# A nanobody against a Geobacteraceae histidine kinase

The target is a histidine kinase from Geobacteraceae, and the sequence shown may be one domain of it.

Target sequence: MINGSSQAVAKVLVMDDDEMVRFVAGETLKRYGFEVEFANDGSQAVEIYREHHLAGAPFAAVILDLNIPGGMGGEEAMKRLLEIDPAAKGYVSSGRTDDPVMMDYQSFGFSGTIEKPYFYLNKERMEAFSKALHGTV

Starting nanobody, numbered sequentially from its first residue: EVQLQASGGGLVQPGGSLRLSCAASGITIIPILTSWYRQAPGKQREVVATIFINGITLYQDSVEGRFTISRDMAKNTVYLQMNSLKPEDTAVYFCNAVYDSDGKLNYWGQGTQVTVSS

Computed backbone of the complex, before any changes:
């Protein structure tokens, strides 16, 4: 019998350059039992993801802001993540639901959408998100 | 013109209390969220507390249990009640209100100084 081992806490990577969005996402996700890491743009998100993937400790999900002024946005970041890990679970995040990527997220490789900040306010959606991801780490 | 007026700062001894106010004018709708930020000398600005349109509140770990964010819809005002103040709470405090999901209606108040010293 192997004693003393505990399940790894499910981790979520949040890529957004807005400090308010990172605060809201981070504090909400922690309340649902996740550990959270942050990235300011897609390039940083890809590097952090690669490091965890290679170490055998992949993120349960990545939340990618669609547009990052002056940096790699969520669409390009998701493409690069799938090249590293075809099983990567990405959620595209935006304050606008009418963007083509938000409306047709599956064709861009995303597993779902997050309309910030309303998604984090919705208990039912957060519970479903949490349930779907805690079994994948 | 939309304006946020932050007030209520001051000098207080450790263990004391202050209440900050953020009054909005020039806009009649309720913001999606209102936040208090603070910036201590030589440090980066940080979010302290947030209240959402639906009444949910979030707090930075270092202030949870000591600070309470609330609002008075009739006065279009958000408050930050700060109890059990510590020297580490010394900072300029700013309020911020966001009225749309795109963040284009995003307004800041001028800072109010809070100083906690013996």
């Amino acid at each position: 019998m192997i004693n003393g081992s505990s399940q790894a806490v499910a981790k979520v990577l949040v890529m957004d350059d807005d400090e308010m969005v990172r605060f809201v996402a981070g504090e909400t996700l922690k309340r649902y039992g996740f550990e959270v890491e942050f990235a300011n743009d897609g390039s940083q998100a890809v590097e952090i993801y690669r490091e965890h993937h290679l170490a055998g400790a992949p993120f349960a999900a990545v939340i990618l802001d669609l547009n990052i002024p002056g940096g790699m946005g969520g669409e390009e970041a998701m493409k690069r993540l799938l090249e590293i890990d075809p099983a990567a679970k990405g959620y595209v995040s935006s304050g606008r639901t009418d963007d083509p990527v938000m409306m047709d997220y599956q064709s861009f490789g995303f597993s779902g959408t997050i309309e910030k900040p309303y998604f984090y306010l919705n208990k039912e959606r957060m519970e479903a998100f949490s349930k779907a991801l805690h079994g994948t780490v | 013109e939309v304006q946020l007026q932050a007030s209520g700062g001051g000098l207080v001894q450790p263990g004391g209390s202050l209440r900050l106010s953020c009054a909005a004018s020039g806009i009649t709708i309720i913001p999606i969220l209102t936040s208090w930020y603070r910036q201590a000398p030589g440090k980066q600005r940080e979010v302290v507390a947030t209240i959402f349109i639906n009444g949910i509140t979030l707090y930075q770990d270092s202030v949870e249990g000591r600070f309470t964010i609330s609002r008075d819809m009739a006065k279009n005002t958000v408050y930050l009640q700060m109890n059990s103040l510590k020297p580490e709470d010394t900072a300029v405090y700013f309020c911020n209100a966001v009225y749309d999901s795109d963040g284009k209606l995003n307004y800041w108040g001028q800072g109010t100084q809070v100083t906690v010293s013996s």

Everything that follows was computed: the structures are models, and each verdict of stronger or weaker comes from a model's score, with no laboratory measurement behind it.

## CDR3 at the G95 loop

The first variant was S101Y, a serine in CDR3 replaced by tyrosine. Its predicted binding was weaker than that of the starting design, which stayed as the template. In the template, the side chain of S101 hydrogen-bonded to the backbone of the target's G95 and rested against G95 and Y118. The variant could not be placed reliably, so the contacts of Y101 are unknown. Size is a plausible reason: tyrosine is far bulkier than serine and may not have fitted the loop as it then lay.

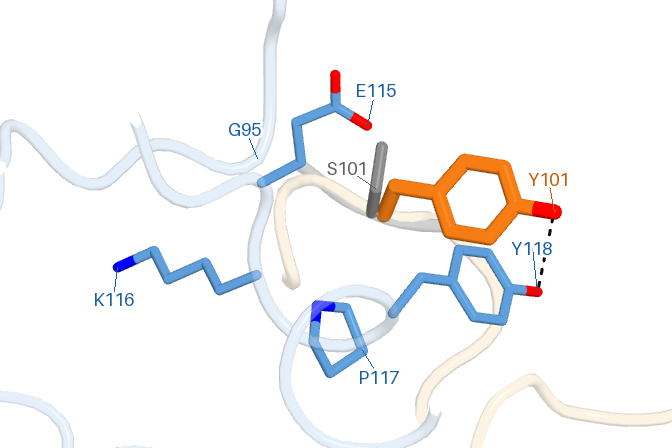
Close-up of S101Y, with the old side chain in gray, the new one in orange, and the target's G95, E115, K116, P117 and Y118 in blue. Each close-up shows one of several predicted models, with close polar atoms joined by dashes; the text counts only contacts that most of the models share.

## CDR1 and CDR2 on the helices

Next came I32V + L58D, one replacement in CDR1 and one in CDR2. This variant was inferior by the score, and the template did not change. I32 had been nestled against the target's P117 and Y118, while L58 covered F23, V24 and E27. The model gave no dependable placement for either new side chain. The aspartate is the easier one to suspect, since it would put a negative charge near E27 and among greasy neighbors, but the pair was never split.

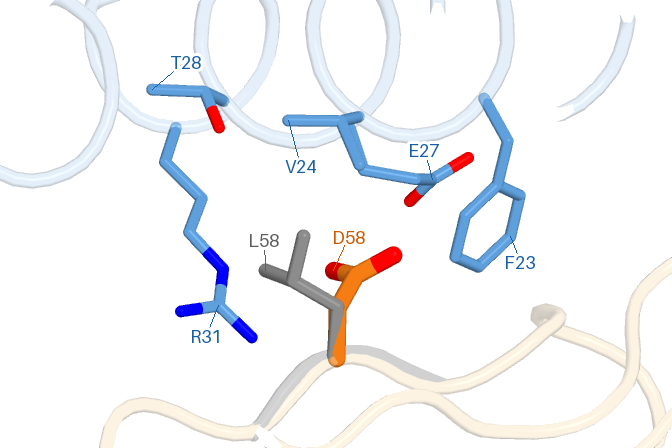
Close-up of L58D, laid onto the earlier design's pose, with the target's F23, V24, E27, T28 and R31.

N54Y + L58F put two aromatic rings into CDR2, and the result was expected to be a weaker binder than the template. Before the change, N54 lay against the target's L121, and L58 again covered F23, V24 and E27. Where the rings would settle was not predicted with confidence. Both are larger than the side chains they replaced, so crowding may have been the trouble, though the trial cannot say at which position.

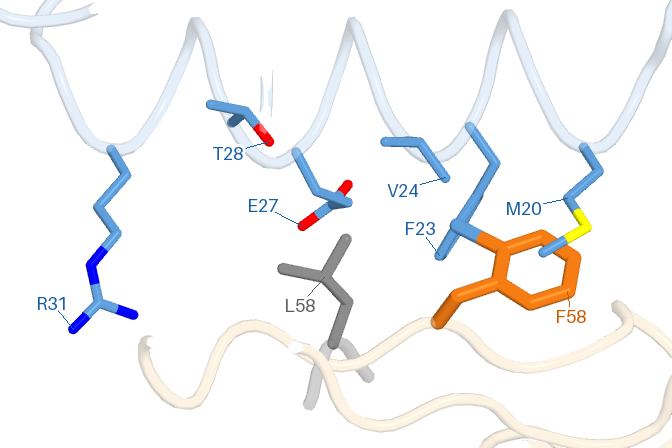
Close-up of L58F, with the target's M20, F23, V24, E27, T28 and R31.

## CDR3 beside R96

D102S exchanged an acidic CDR3 residue for a small, neutral one. The variant was superior by the score and became the new template, so S102 was carried forward. That is a surprise on paper, because D102 had formed a salt bridge with the target's R96, whereas S102 only grazed G95 and R96. Changes elsewhere may have made up for it: the binder's D61 gained a salt bridge with the target's K30, and K104 no longer sat close to R96, a residue of its own charge. V47 did lose its contact with M20. The contacts therefore point both ways and do not settle why the score rose.

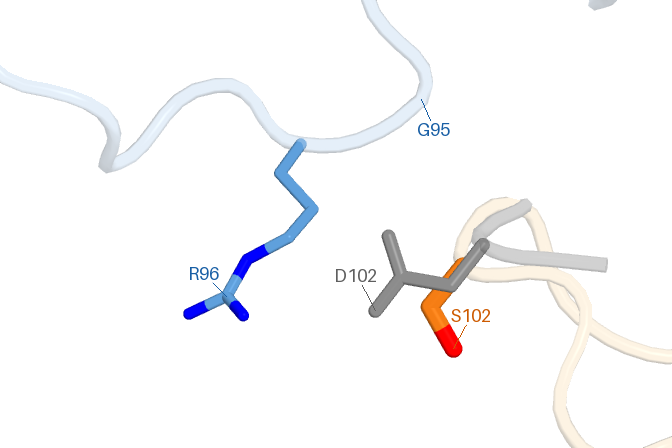
Close-up of D102S, with the target's G95 and R96.

## CDR2 across F23 and L121

With N54F + L58Y, the same two CDR2 positions changed again, and this time predicted binding was far weaker. The template stood. In it, the side chain of N54 now hydrogen-bonded to the backbone of L121 as well as touching that residue, and L58 reached F23, V24, E27 and R31. The variant had no trustworthy pose. Phenylalanine has no polar group with which to replace the asparagine's hydrogen bond, which may be part of the loss; the share due to L58Y is unknown.

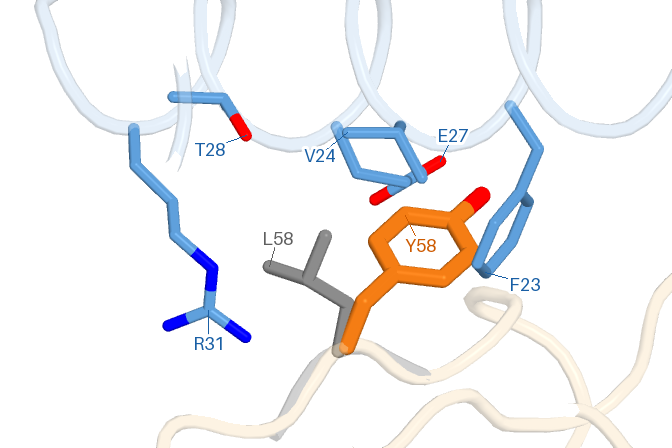
Close-up of L58Y, laid onto the earlier design's pose, with the target's F23, V24, E27, T28 and R31.

T50M lengthened a CDR2 side chain and made it greasier. The score placed it below the template, which was kept. T50 had made only slight contact with the target's F23, while M50 was modelled against M20, F23 and V24. Locally that looks like a gain. Over in CDR3, however, S101 lost both its hydrogen bond to the backbone of G95 and its contact with that residue. The larger side chain may have cost more there than it earned on the helix.

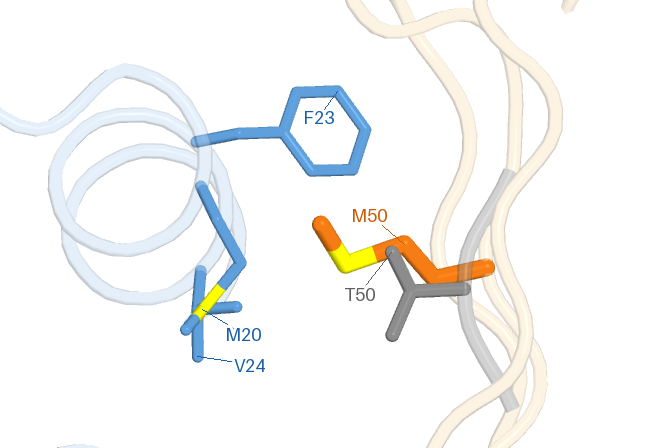
Close-up of T50M, with the target's M20, F23 and V24.

N54R + I56V was expected to be a much weaker binder, and neither replacement was kept. In the template, N54 held the backbone of L121 by a hydrogen bond and I56 lay against the same leucine. The model was unsure of the new arrangement, so no replacement contacts can be read. Arginine is long and charged, an awkward partner for a greasy leucine, but the smaller valine might also have contributed.

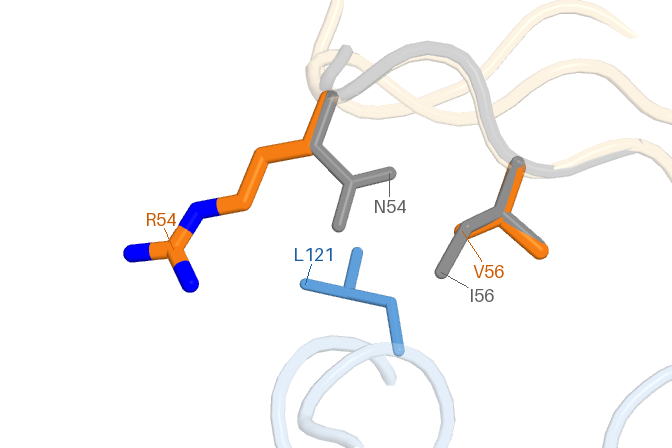
Close-up of N54R and I56V, laid onto the earlier design's pose, with the target's L121.

N54L changed that asparagine alone, and by the score the variant was far inferior to the template. Here the effect belongs to position 54 by itself. Leucine is close to asparagine in size but cannot hydrogen-bond through its side chain, so the bond to the backbone of L121 had to go. Its loss is the likeliest reason for the drop, although the variant's own pose was too uncertain to confirm it.

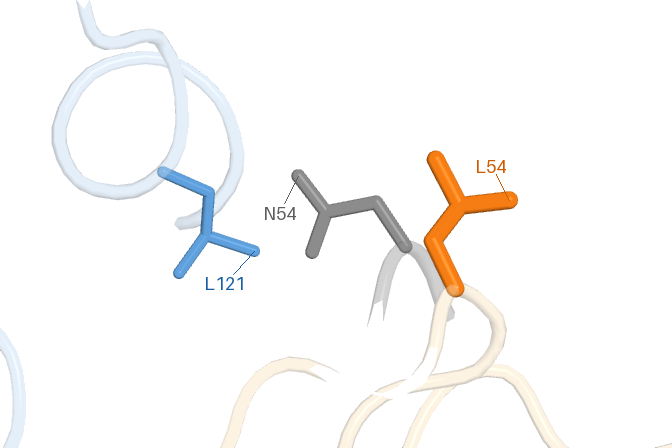
Close-up of N54L, with the target's L121.

## CDR1 at P117 and Y118

I32M, a single replacement in CDR1, left predicted binding far weaker, and I32 remained in the template. The isoleucine had been tucked against the target's P117 and Y118; the methionine had no reliable placement. Both side chains are greasy, so a loss of hydrophobic character cannot be the explanation. The difference in shape, branched and compact against long and unbranched, may be what mattered.

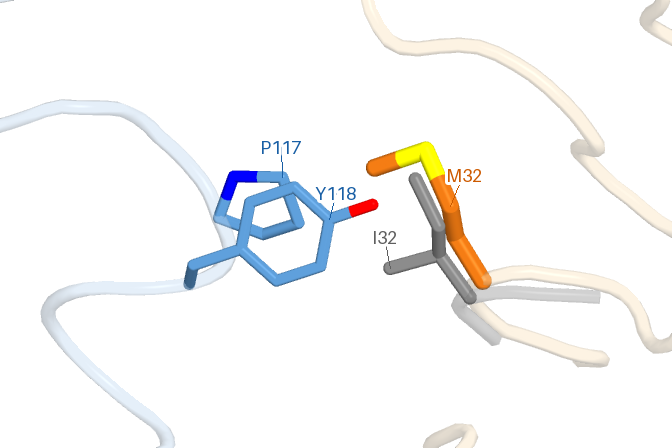
Close-up of I32M, with the target's P117 and Y118.

## The aromatic residues of CDR2

F52W + Y59F altered two CDR2 aromatics at once, and the variant fell far below the template by the score. F52 had been in contact with the target's V24 and L121, while Y59 lay at the margin, just reaching F23 and E27. The modelled pose was not dependable. Tryptophan is larger than phenylalanine and may have been too big for the space between V24 and L121. That remains a guess, because Y59F was changed alongside it.

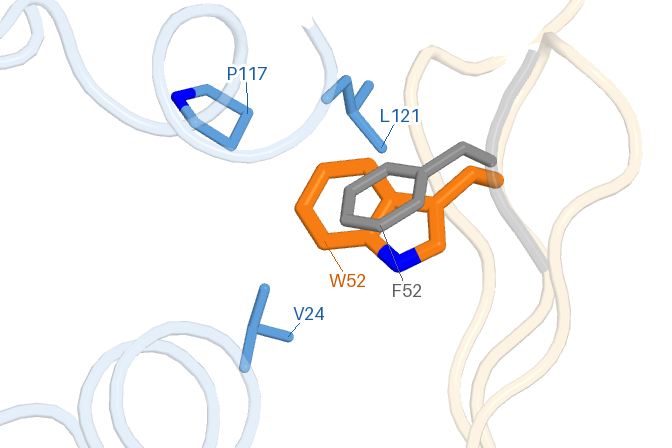
Close-up of F52W, with the target's V24, P117 and L121.

## CDR3 between the G95 and D18 loops

S101N brought a longer polar side chain to CDR3, and predicted binding was weaker than the template's. S101 was retained. The asparagine touched G95 and Y118 and hydrogen-bonded to the target's E115, but the serine's hydrogen bond to the backbone of G95 was gone, and the binder's L33 lost its contact with P117. One polar contact had been traded for another, and the extra size may have disturbed the neighboring CDR1.

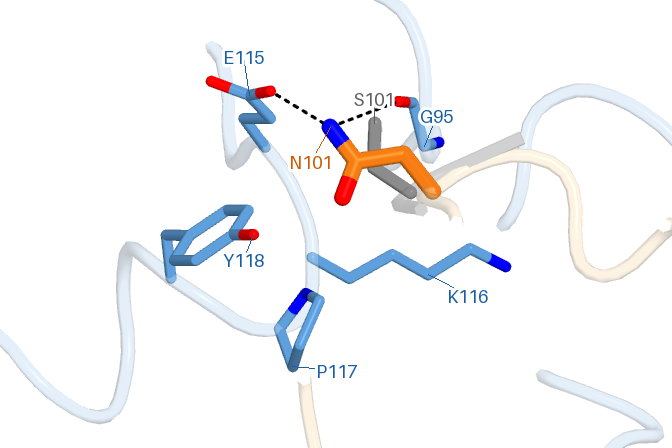
Close-up of S101N, with the target's G95, E115, K116, P117 and Y118.

N106R, also in CDR3, was expected to be a stronger binder, and R106 joined S102 in the template. N106 had made no lasting contact with the target. The arginine formed a salt bridge with the target's D18. Opposite charges attract, and this one was added where little stood to be lost, which probably accounts for the gain.

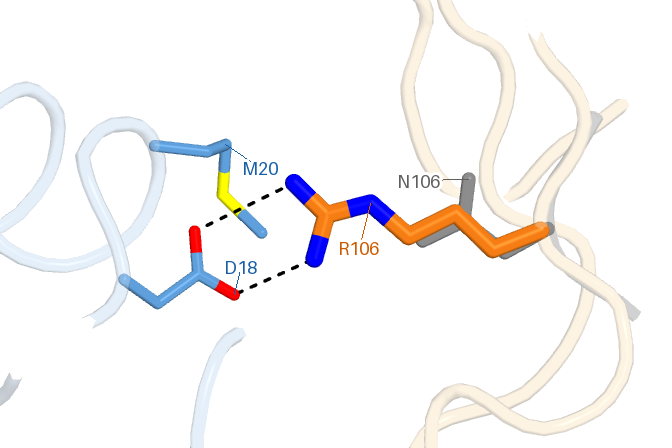
Close-up of N106R, with the target's D18 and M20.

## CDR1 at M20 and P117

L33Y + Y59Q paired a CDR1 replacement with one in CDR2, and the outcome was a much weaker predicted binder. The template was unchanged. Y33 touched M20 and P117 just as L33 had, and Q59 stayed at the margin, near F23, E27 and now R31. The contacts do not explain so large a fall, nor does the trial show which replacement caused it.

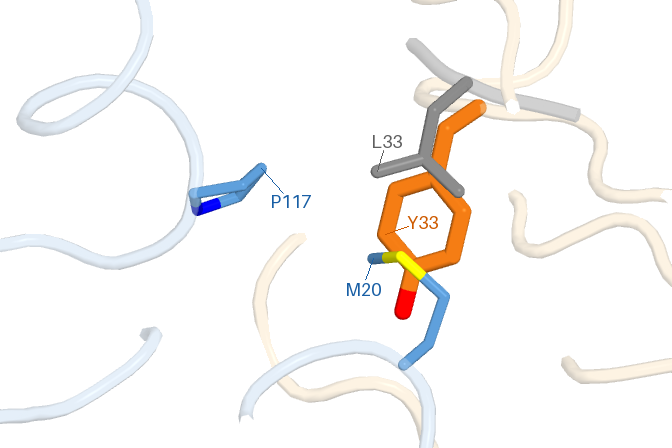
Close-up of L33Y, with the target's M20 and P117.

## CDR3 and the loops that support it

S101Y was tried again, now beside S102 and R106, and by the score it was far inferior to the template. This time the pose could be read. The serine's hydrogen bond to the backbone of G95 and its contact with that glycine were both lost, and the tyrosine kept only Y118. In this placement the larger ring apparently brought nothing to offset the loss.

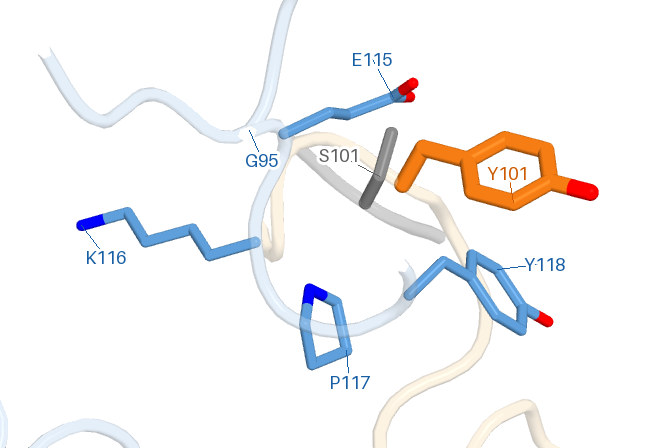
Close-up of S101Y, with the target's G95, E115, K116, P117 and Y118.

I53G stripped a CDR2 residue of its side chain, and predicted binding was weaker, so I53 stayed. Neither the isoleucine nor the glycine had a steady contact with the target, and no other contact was seen to change. The interface offers no explanation here.

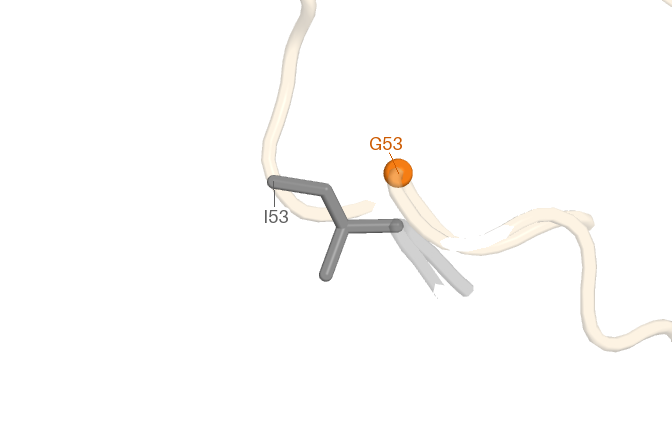
Close-up of I53G, where no target residue lies close enough to be drawn.

I30P + S101Y joined a CDR1 replacement to the CDR3 tyrosine, and the variant was superior by the score, so both were carried forward. Neither I30 nor P30 touched the target. Y101, however, was placed quite differently from before: its side chain hydrogen-bonded to D18 and lay among M20, V21, G95, K116, P117 and Y118, while its backbone hydrogen-bonded to Y118. T50 also settled against F23. The tyrosine's wide new contact probably explains the gain. On this same template S101Y alone had done badly, so the pairing seems to matter, but I30P was never tested alone and the contacts do not show how it might help.

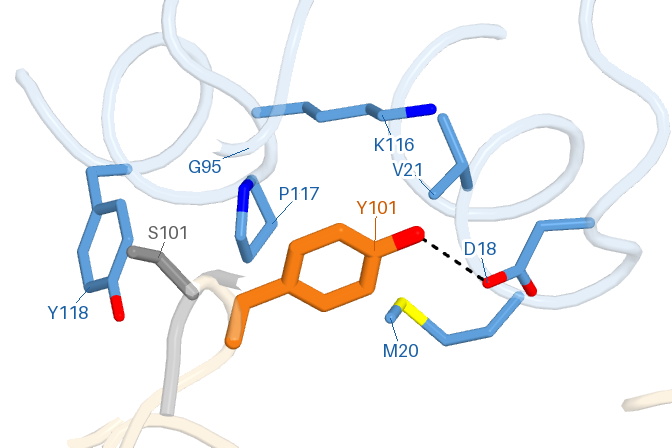
Close-up of S101Y, with the target's D18, M20, V21, G95, K116, P117 and Y118.

## The best design and what this target wants

The best design carried D102S, N106R, I30P and S101Y, and it was expected to bind far more strongly than the starting nanobody.

Best design: EVQLQASGGGLVQPGGSLRLSCAASGITIPPILTSWYRQAPGKQREVVATIFINGITLYQDSVEGRFTISRDMAKNTVYLQMNSLKPEDTAVYFCNAVYDYSGKLRYWGQGTQVTVSS

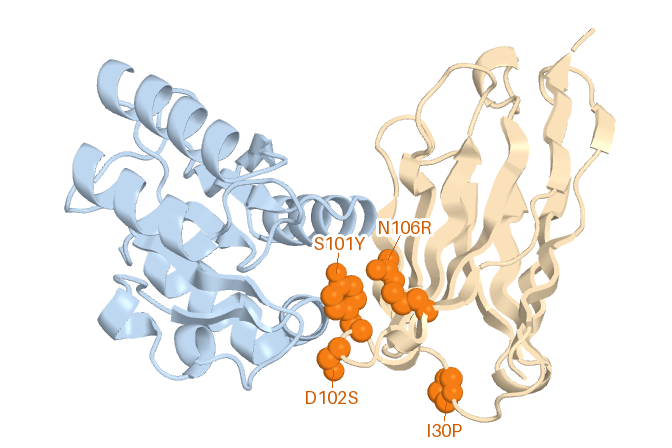
The whole complex, target in pale blue and binder in pale orange, with the side chains that differ from the start as orange spheres.

The predictions favor a binder that covers the greasy helix surface with side chains of the right size. I32 against P117 and Y118, F52 against V24 and L121, and L58 over F23 and V24 all stayed as they began. Methionine at 32 was costly by itself; the warnings against aspartate or larger rings at 58, and against tryptophan at 52, come only from paired replacements.

Position 54 favors asparagine, which can hydrogen-bond to the backbone of L121. Leucine alone was much worse, and every variant with a larger side chain there also lost, though always with a second change.

Around the loops, charge and context count. Position 106 favors a positive side chain facing D18. Position 102 did better with a small neutral residue than with an acid, even beside R96, so a salt bridge is no guarantee of a better score. Position 101 favors tyrosine only in company with P30; without it, serine was preferred to both tyrosine and asparagine.

What to avoid, on this evidence, is judging a replacement by its own contacts alone: M50 gained neighbors and still lost, and G53 lost without touching the target at all.